The target was an SCP domain-containing protein from Paracoccus.

Target sequence: MPTFRALVAAASLSALAACQQGVDLTMPWGQPEPPAEEALASTCQGSPASAAPLDAAVNAAREAEGKTLLDSAPLLARIAQSHACDMAALGRVDVEGSNGSSVVDRARAVGYPTCGVVQLVWRGGGPADAVANWLAREAQRTELLGQTSRQVGSGQATGADGVAYYSVVLGDDCR

Starting minibinder: QKLSDFKTLKDLFRGFLNYKQELSGREPRSKGIQFDFDPNITEEQVKDVMERAFNDPEQLKAFLRFVELLKKNQ

Modelled complex:
């Protein structure tokens, strides 16, 4: 005799999407923040001392779209250059530092007051090629042209393979 | 997650940034982006950032879609 139990496939319902536990500062979780100096990867010698051509290429793209121009920020340039060096040393393209750092960890390491940071990375070609490739992808284009950032910092480094590695950081320093 | 779960502008805006990062991860070659802000940001600073962000029609459209998804989870 089969039972009539109305099986409620009540796949635990409802509250599931609310269980995405974003990290926030009200939740102690036992993960130590890295010390400020340890968030930056090693710098490299022989890289361009200025990333002015990449900053200029970013601002040219923004100007062409009628967006605000970004001011160069030495602190953002420092984190962008450190990360470009990190990528070039390892021959990899990744927003995560080889030491596990995020772009916000690196911004904190240099004392950048961070109401927002966005990092874009690329390998190959010159600065205009990096910008063109970022513009060709919807998510990267949206953030490169975004109106929340006020400042920019750029870095580049050449890997052992002879290929240029690029990092651009857009930021809002809370002002 | 549902709209009423967000008690502050900071939490709401972080939810929106996470949503955008999830969308960017669905496209090939999108892993070269990272978004975040300082955990110590104030509500007034977040309000200012959001106001500037939503002057961009593409960001506003994305935000409205995010809010629509939150309402569906109620």
């Amino acid at each position: 005799m089969p039972t009539f139990r109305a099986l409620v496939a009540a796949a635990s319902l409802s509250a599931l999407a609310a269980c995405q536990q974003g990290v926030d500062l009200t939740m102690p979780w036992g993960q130590p923040e890295p010390p400020a100096e340890e968030a930056l990867a090693s710098t490299c010698q022989g890289s361009p001392a200025s990333a002015a051509p990449l900053d200029a290429a970013v601002n040219a793209a923004r100007e062409a779209e009628g967006k605000t121009l970004l001011d160069s920020a030495p602190l953002l340039a420092r984190i962008a250059q450190s990360h470009a060096c990190d990528m070039a040393a390892l021959g990899r393209v990744d927003v995560e530092g080889s030491n596990g750092s995020s772009v916000v960890d690196r911004a904190r390491a240099v004392g950048y007051p961070t109401c927002g940071v966005v990092q874009l990375v690329w390998r190959g070609g010159g600065p205009a090629d990096a910008v063109a490739n970022w513009l060709a992808r919807e998510a990267q284009r949206t953030e490169l042209l975004g109106q929340t950032s006020r400042q920019v910092g750029s870095g580049q480094a050449t890997g052992a393979d002879g290929v240029a590695y690029y990092s651009v950081v857009l930021g809002d320093d809370c002002r | 997650q549902k709209l009423s779960d967000f008690k502050t502008l900071k939490d709401l805006f972080r939810g929106f940034l996470n949503y955008k990062q999830e969308l960017s991860g669905r496209e090939p070659r999108s892993k070269g982006i990272q978004f975040d802000f300082d955990p110590n940001i104030t509500e007034e600073q977040v309000k200012d950032v959001m106001e500037r962000a939503f002057n961009d029609p593409e960001q506003l459209k994305a935000f409205l879609r995010f809010v629509e998804l939150l309402k569906k989870n109620q």

Every structure and binding outcome here was predicted by computation, and none was measured.

## Mutant 1: S24F and V49M

Versus the starting design, the S24F/V49M mutant was predicted to be the weaker binder. Ser24 in binder helix 1 had grazed target Ala139, and Val49 in helix 2 had rested against target Thr148. With both enlarged, the binder could not be placed reliably. Crowding was possible, but neither change could be blamed individually.

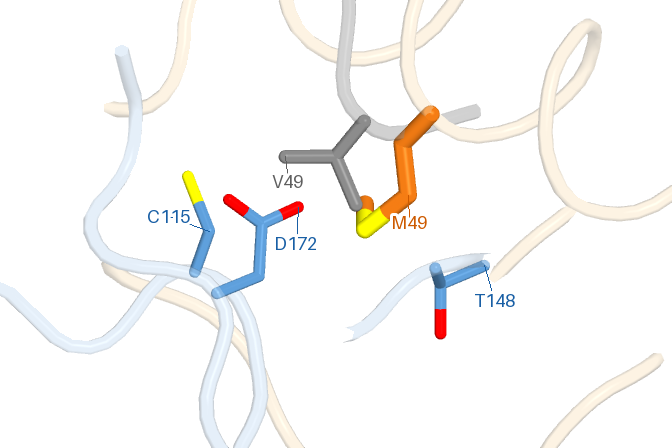
V49M near target Cys115, Thr148 and Asp172, with the old side chain gray, the new one orange and target residues blue. Dashes in these pictures mark polar contacts in a single prediction; some don't hold up in repeat predictions, and the text doesn't count them.

## Mutant 2: Q59N

The thing to know about Q59N is that it weakened the predicted interaction. Gln59 in binder helix 3 had hydrogen-bonded to target Glu143, and the mutant gave no trustworthy complex. Asparagine offers the same amide on a shorter arm, so reach may have been the problem.

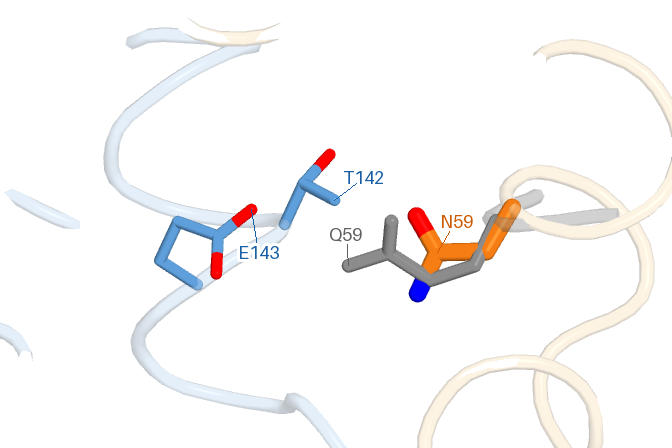
Q59N overlaid on the earlier pose, beside target Thr142 and Glu143.

## Mutant 3: F37N and P39V

Relative to the current lead, still the starting design, F37N with P39V weakened the modelled association. In the loop after the binder's strand, Phe37 had leaned on target Cys115 and Pro39 had brushed target Arg108. The mutant's placement was uncertain. Losing either the hydrophobic ring or proline's rigidity could have mattered.

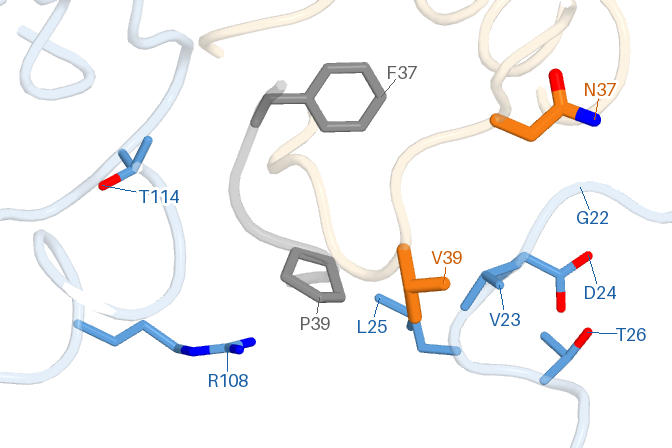
F37N and P39V overlaid on the earlier pose, with target Gly22 through Thr26, Arg108 and Thr114.

## Mutant 4: R52V

Predicted binding by the R52V mutant trailed that of the current lead. Arg52 in binder helix 2 had formed a salt bridge with target Asp172 and a hydrogen bond to the target's Thr148 backbone. Valine's side chain can do neither, and no dependable complex emerged. Those bonds apparently outweighed the cost of lying against positively charged target Arg150.

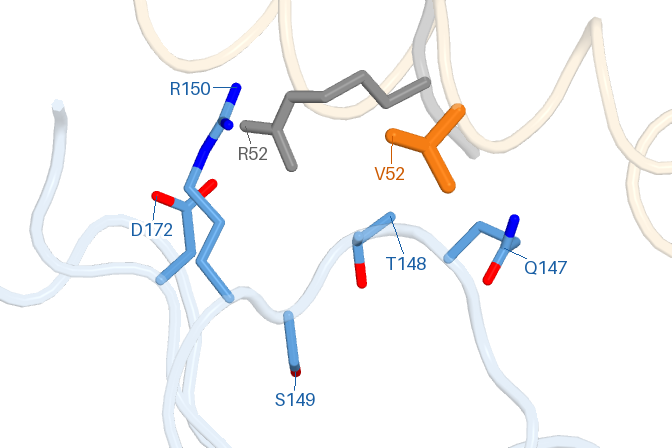
R52V overlaid on the earlier pose, with target Thr148, Arg150 and Asp172.

## Mutant 5: D38Q

On this prediction, D38Q made binding weaker. Binder loop residue Asp38 had sat against target Thr114, their backbones hydrogen-bonded. Glutamine could in principle keep that bond, and the mutant's position was too uncertain to explain the loss.

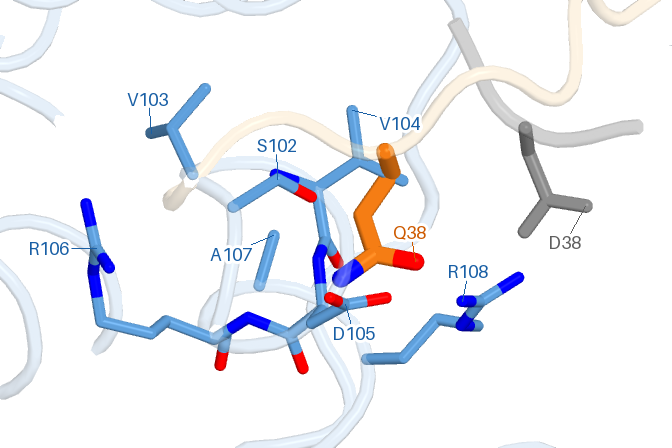
D38Q overlaid on the earlier pose, with target Ser102 through Arg108.

## Mutant 6: P28G

Versus the current lead, the P28G mutant was expected to be the stronger binder. Neither residue made a lasting target contact from this spot in binder helix 1, so direct contacts did not explain the gain. The binder did move, perhaps because removing proline relaxed its backbone. P28G was carried forward.

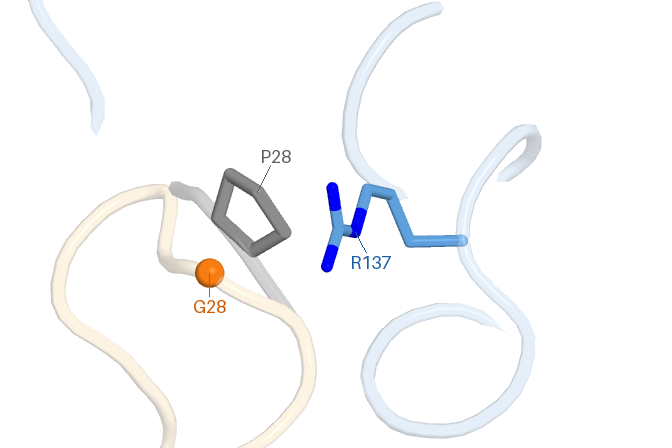
P28G near target Arg137, with the old binder overlaid on the new pose.

## Mutant 7: E27L

The main point about E27L is that it weakened the computed interaction. Glu27 in binder helix 1 had skimmed target Arg137 and Gln140, whereas leucine found no consistent partner and the binder shifted. That polar patch may have suited a carboxylate better than a hydrocarbon.

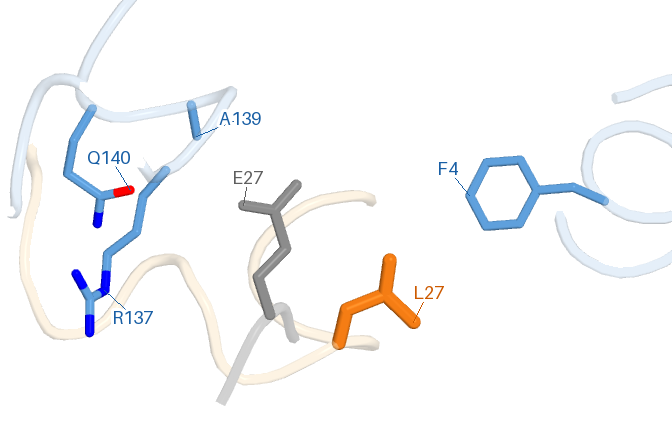
E27L with target Phe4, Arg137, Ala139 and Gln140.

## Mutant 8: D38Q on the P28G background

Relative to the current lead, D38Q weakened the predicted association. In this background, binder Asp38 had a salt bridge to target Arg108. Glutamine kept the contacts with target Thr114 and added a hydrogen bond to its backbone, but the bridge disappeared as the binder repositioned. The charge seemed worth more than the extra bond.

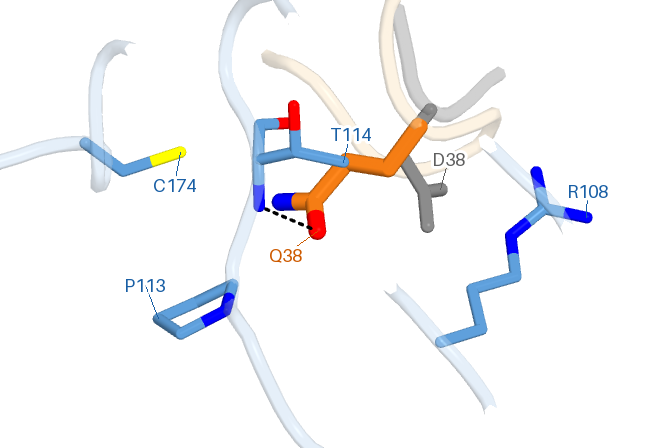
D38Q near target Arg108 and Thr114, with the old binder overlaid on the new pose.

## Mutant 9: L3W

Modelled binding by the L3W mutant resembled that of the current lead. The binder moved, but neither side chain engaged the target consistently from its N-terminal loop. The larger ring presumably had nothing to grip, and Leu3 stayed.

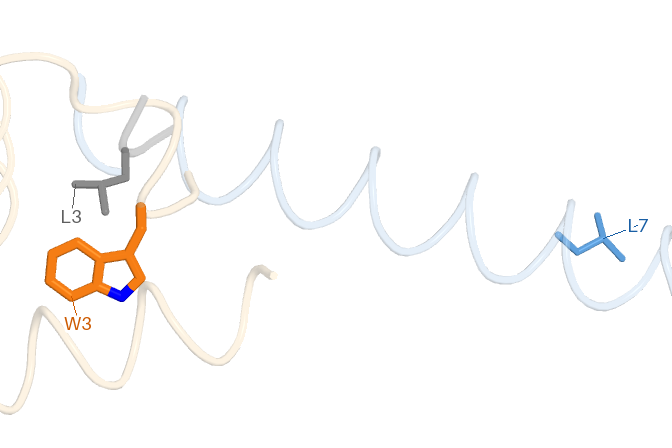
L3W with target Leu7.

## Mutant 10: D36G

On this prediction, D36G made binding far stronger. Asp36 in the binder's strand had touched target Val104 and shared a backbone hydrogen bond with target Val117. Glycine kept only the bond. As the binder resettled, its Gln1 gained contacts with target Asp24 and Leu25 and its Phe6 met target Thr26, although its Asp48 lost a salt bridge to target Arg150.

Removing bulk and charge beside a hydrophobic valine may have let the strand sit more comfortably. D36G joined P28G in the lead.

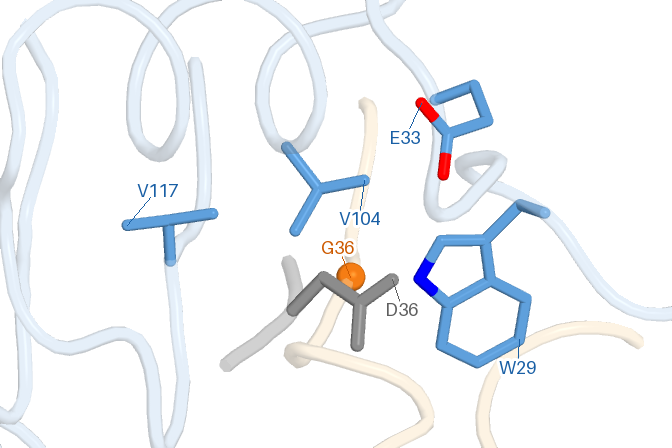
D36G with target Trp29, Glu33, Val104 and Val117.

## Mutant 11: Q34Y

Versus the current lead, the Q34Y mutant was modelled as the weaker binder. At this binder strand position, tyrosine preserved the packing against target Val95, Ser102 and Val103 and the backbone pairing with target Gln119. It lost glutamine's hydrogen bond to the Val103 backbone, suggesting that the amide mattered. The binder also shifted, pulling its Gln1 off target Asp24 and Leu25.

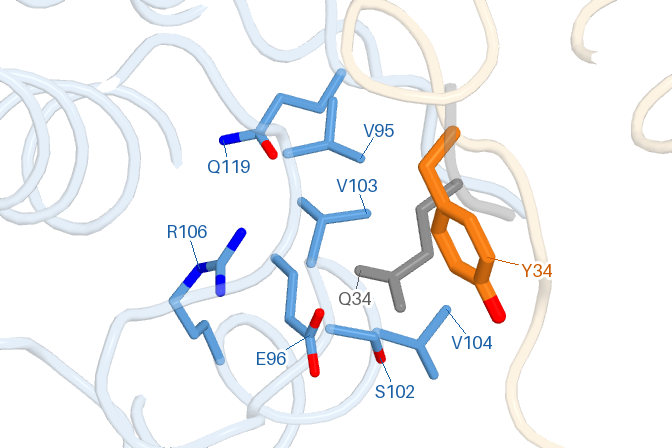
Q34Y among target Val95, Ser102, Val103 and Gln119.

## Mutant 12: G36Y

The thing to know about G36Y is that it greatly weakened the predicted interaction. Tyrosine reached target Val104, but the backbone bond to target Val117 broke, and binder Gln1 left target Asp24 and Leu25. The ring probably pried the strands apart, consistent with glycine faring better here than either aspartate or tyrosine.

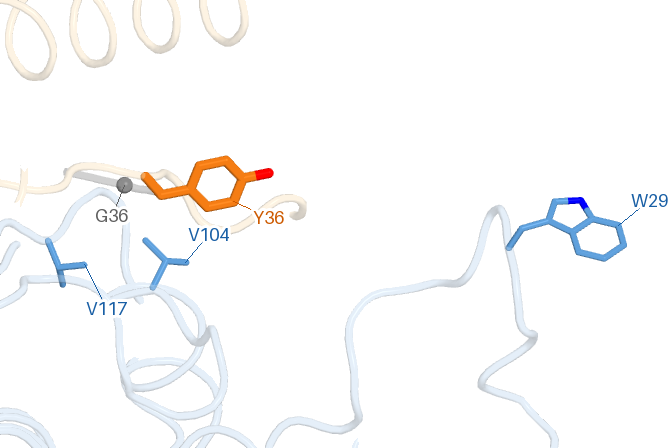
G36Y with target Trp29, Val104 and Val117.

## Mutant 13: Q45F

Relative to the current lead, Q45F weakened the computed association. Gln45 in binder helix 2 had contacted target Cys115, and phenylalanine reached target Cys174 as well. In the altered arrangement, binder Arg29 and Asp56 picked up target Glu96 and Gln147, while binder Arg14, Asn18 and Phe35 lost contacts with target Pro28, Met27 and Glu143, respectively. The losses may have outweighed the gains.

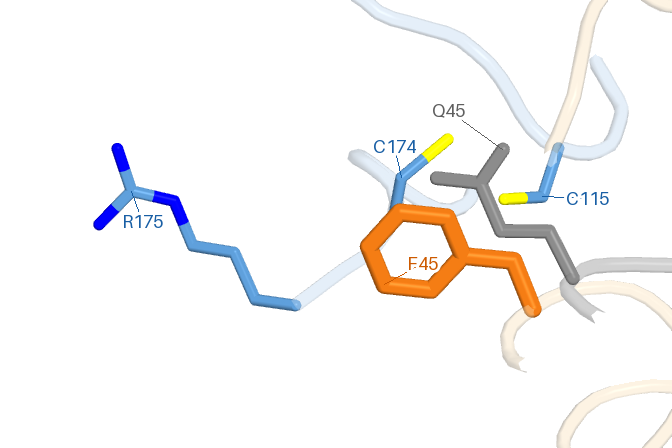
Q45F beside target Cys115, Cys174 and Arg175.

## Mutant 14: L69M

Predicted binding by the L69M mutant was about level with that of the current lead. Both hydrophobic side chains met target Cys19 from binder helix 3, so they seemed interchangeable. Binder Asn18 lost a hydrogen bond to the target's Met27 backbone at no evident cost. Leu69 was retained.

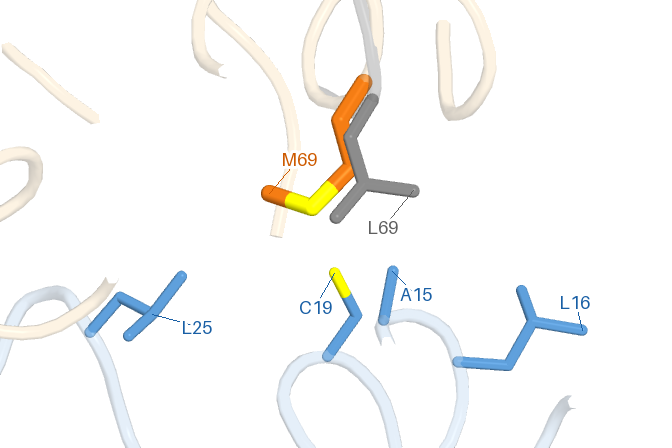
L69M with target Ala15, Leu16, Cys19 and Leu25.

## Mutant 15: K31M

On this prediction, K31M left binding much the same. Lys31 in binder helix 1 had only glanced off target Val95 and Val121, while methionine lay against target Trp122 and Arg137. The contacts did not reveal why this added packing brought no benefit, and the change was not kept.

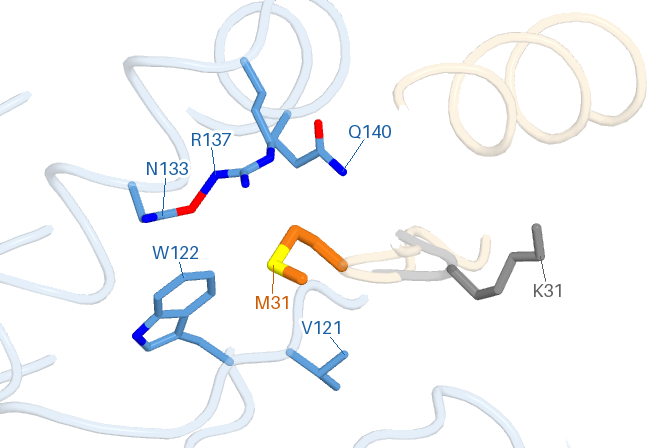
K31M near target Val121, Trp122 and Arg137, with the old binder overlaid on the new pose.

## Mutant 16: Q1M

Versus the current lead, the Q1M mutant was expected to be the weaker binder. The binder's N-terminal glutamine had hydrogen-bonded to the backbones of target Val23 and Leu25 and nestled against target Asp24 and Leu25. Methionine kept only the Leu25 packing, and binder Phe6, Arg14 and Asn18 also lost contacts as the complex rearranged. The amide may have helped hold this stretch of the target.

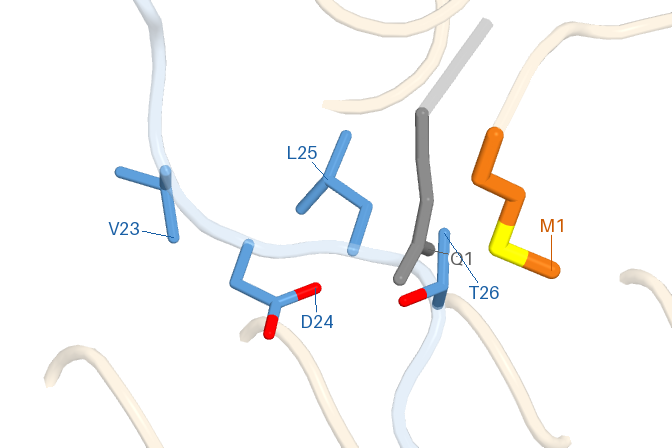
Q1M with target Val23, Asp24, Leu25 and Thr26.

## Mutant 17: S30K and E58A

The main point about S30K with E58A is that the pair strengthened the predicted interaction. Ser30 in binder helix 1 had lightly touched target Gln140, and lysine had no regular partner. Glu58 in binder helix 3 had sat near the like charge of target Glu138, whereas alanine tucked against target Thr142.

The binder moved, its Arg29 forming salt bridges with target Asp94 and Glu96 and its Gln45 reaching target Cys174, while its Gln1 released target Asp24 and Leu25. Relief of repulsion was a plausible cause, but neither change was tested alone. Both were carried forward.

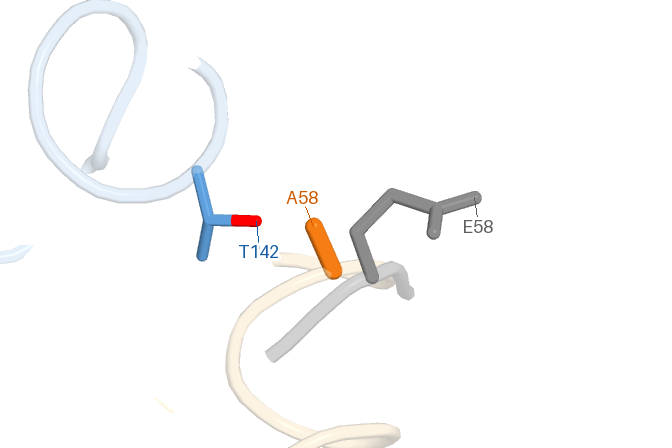
E58A beside target Thr142.

## Mutant 18: F35H

Relative to the current lead, F35H did not appreciably alter the modelled association. Phe35 in the binder's strand had made only marginal contact with target Val103 and Gly116 through Val118. Histidine settled against target Val118 and Glu143. Either ring seemed acceptable, and Phe35 stayed.

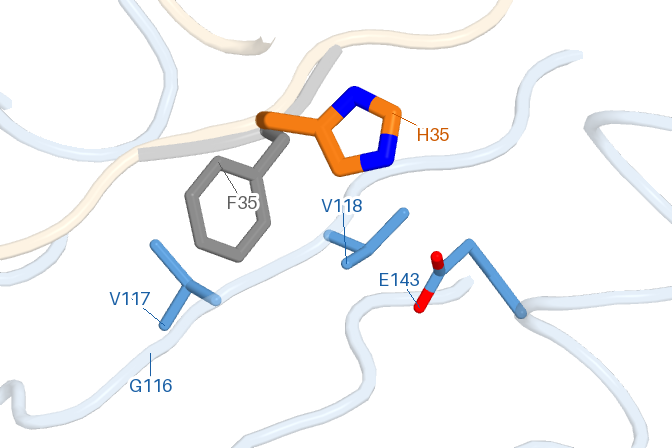
F35H with target Gly116, Val117, Val118 and Glu143.

## The best design and what the predictions favored

The best design carried P28G, S30K, D36G and E58A. It was predicted to bind far better than the start, with a confidently modelled interface.

Final sequence: QKLSDFKTLKDLFRGFLNYKQELSGREGRKKGIQFGFDPNITEEQVKDVMERAFNDPAQLKAFLRFVELLKKNQ

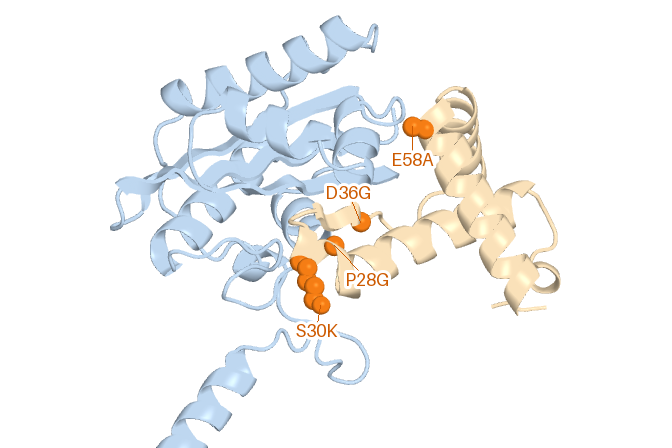
The final complex, with the target pale blue, the binder pale orange and side chains that differ from the start as orange spheres.

The predictions favored a binder that paired its backbone with the target's, joining binder Gly32, Gln34, Gly36 and Asp38 to target Val121, Gln119, Val117 and Thr114, respectively. Along that segment they preferred glutamine's amide at 34, glycine at 36 and a carboxylate at 38, while hydrophobic Ile33 covered target Val118 and Leu120.

On the flanks, they favored long polar side chains: binder Arg52 for target Asp172 and Thr148, and binder Gln59 for target Glu143. The final model also paired binder Lys20, Arg29 and Arg65 with target acids, and binder Asp48 with target Arg150, though these positions were never varied. Glycine was preferred to proline at binder position 28, and Lys30 and Ala58 helped as a pair.

The predictions argued most strongly against a bulky residue at binder position 36. They also disfavored aromatic replacements at 34 and 45, a shorter amide at 59, and hydrophobic replacements at 1, 27 and 52. The changes tried at 3, 31, 35 and 69 made little difference, and extra packing alone did not reliably improve predicted binding.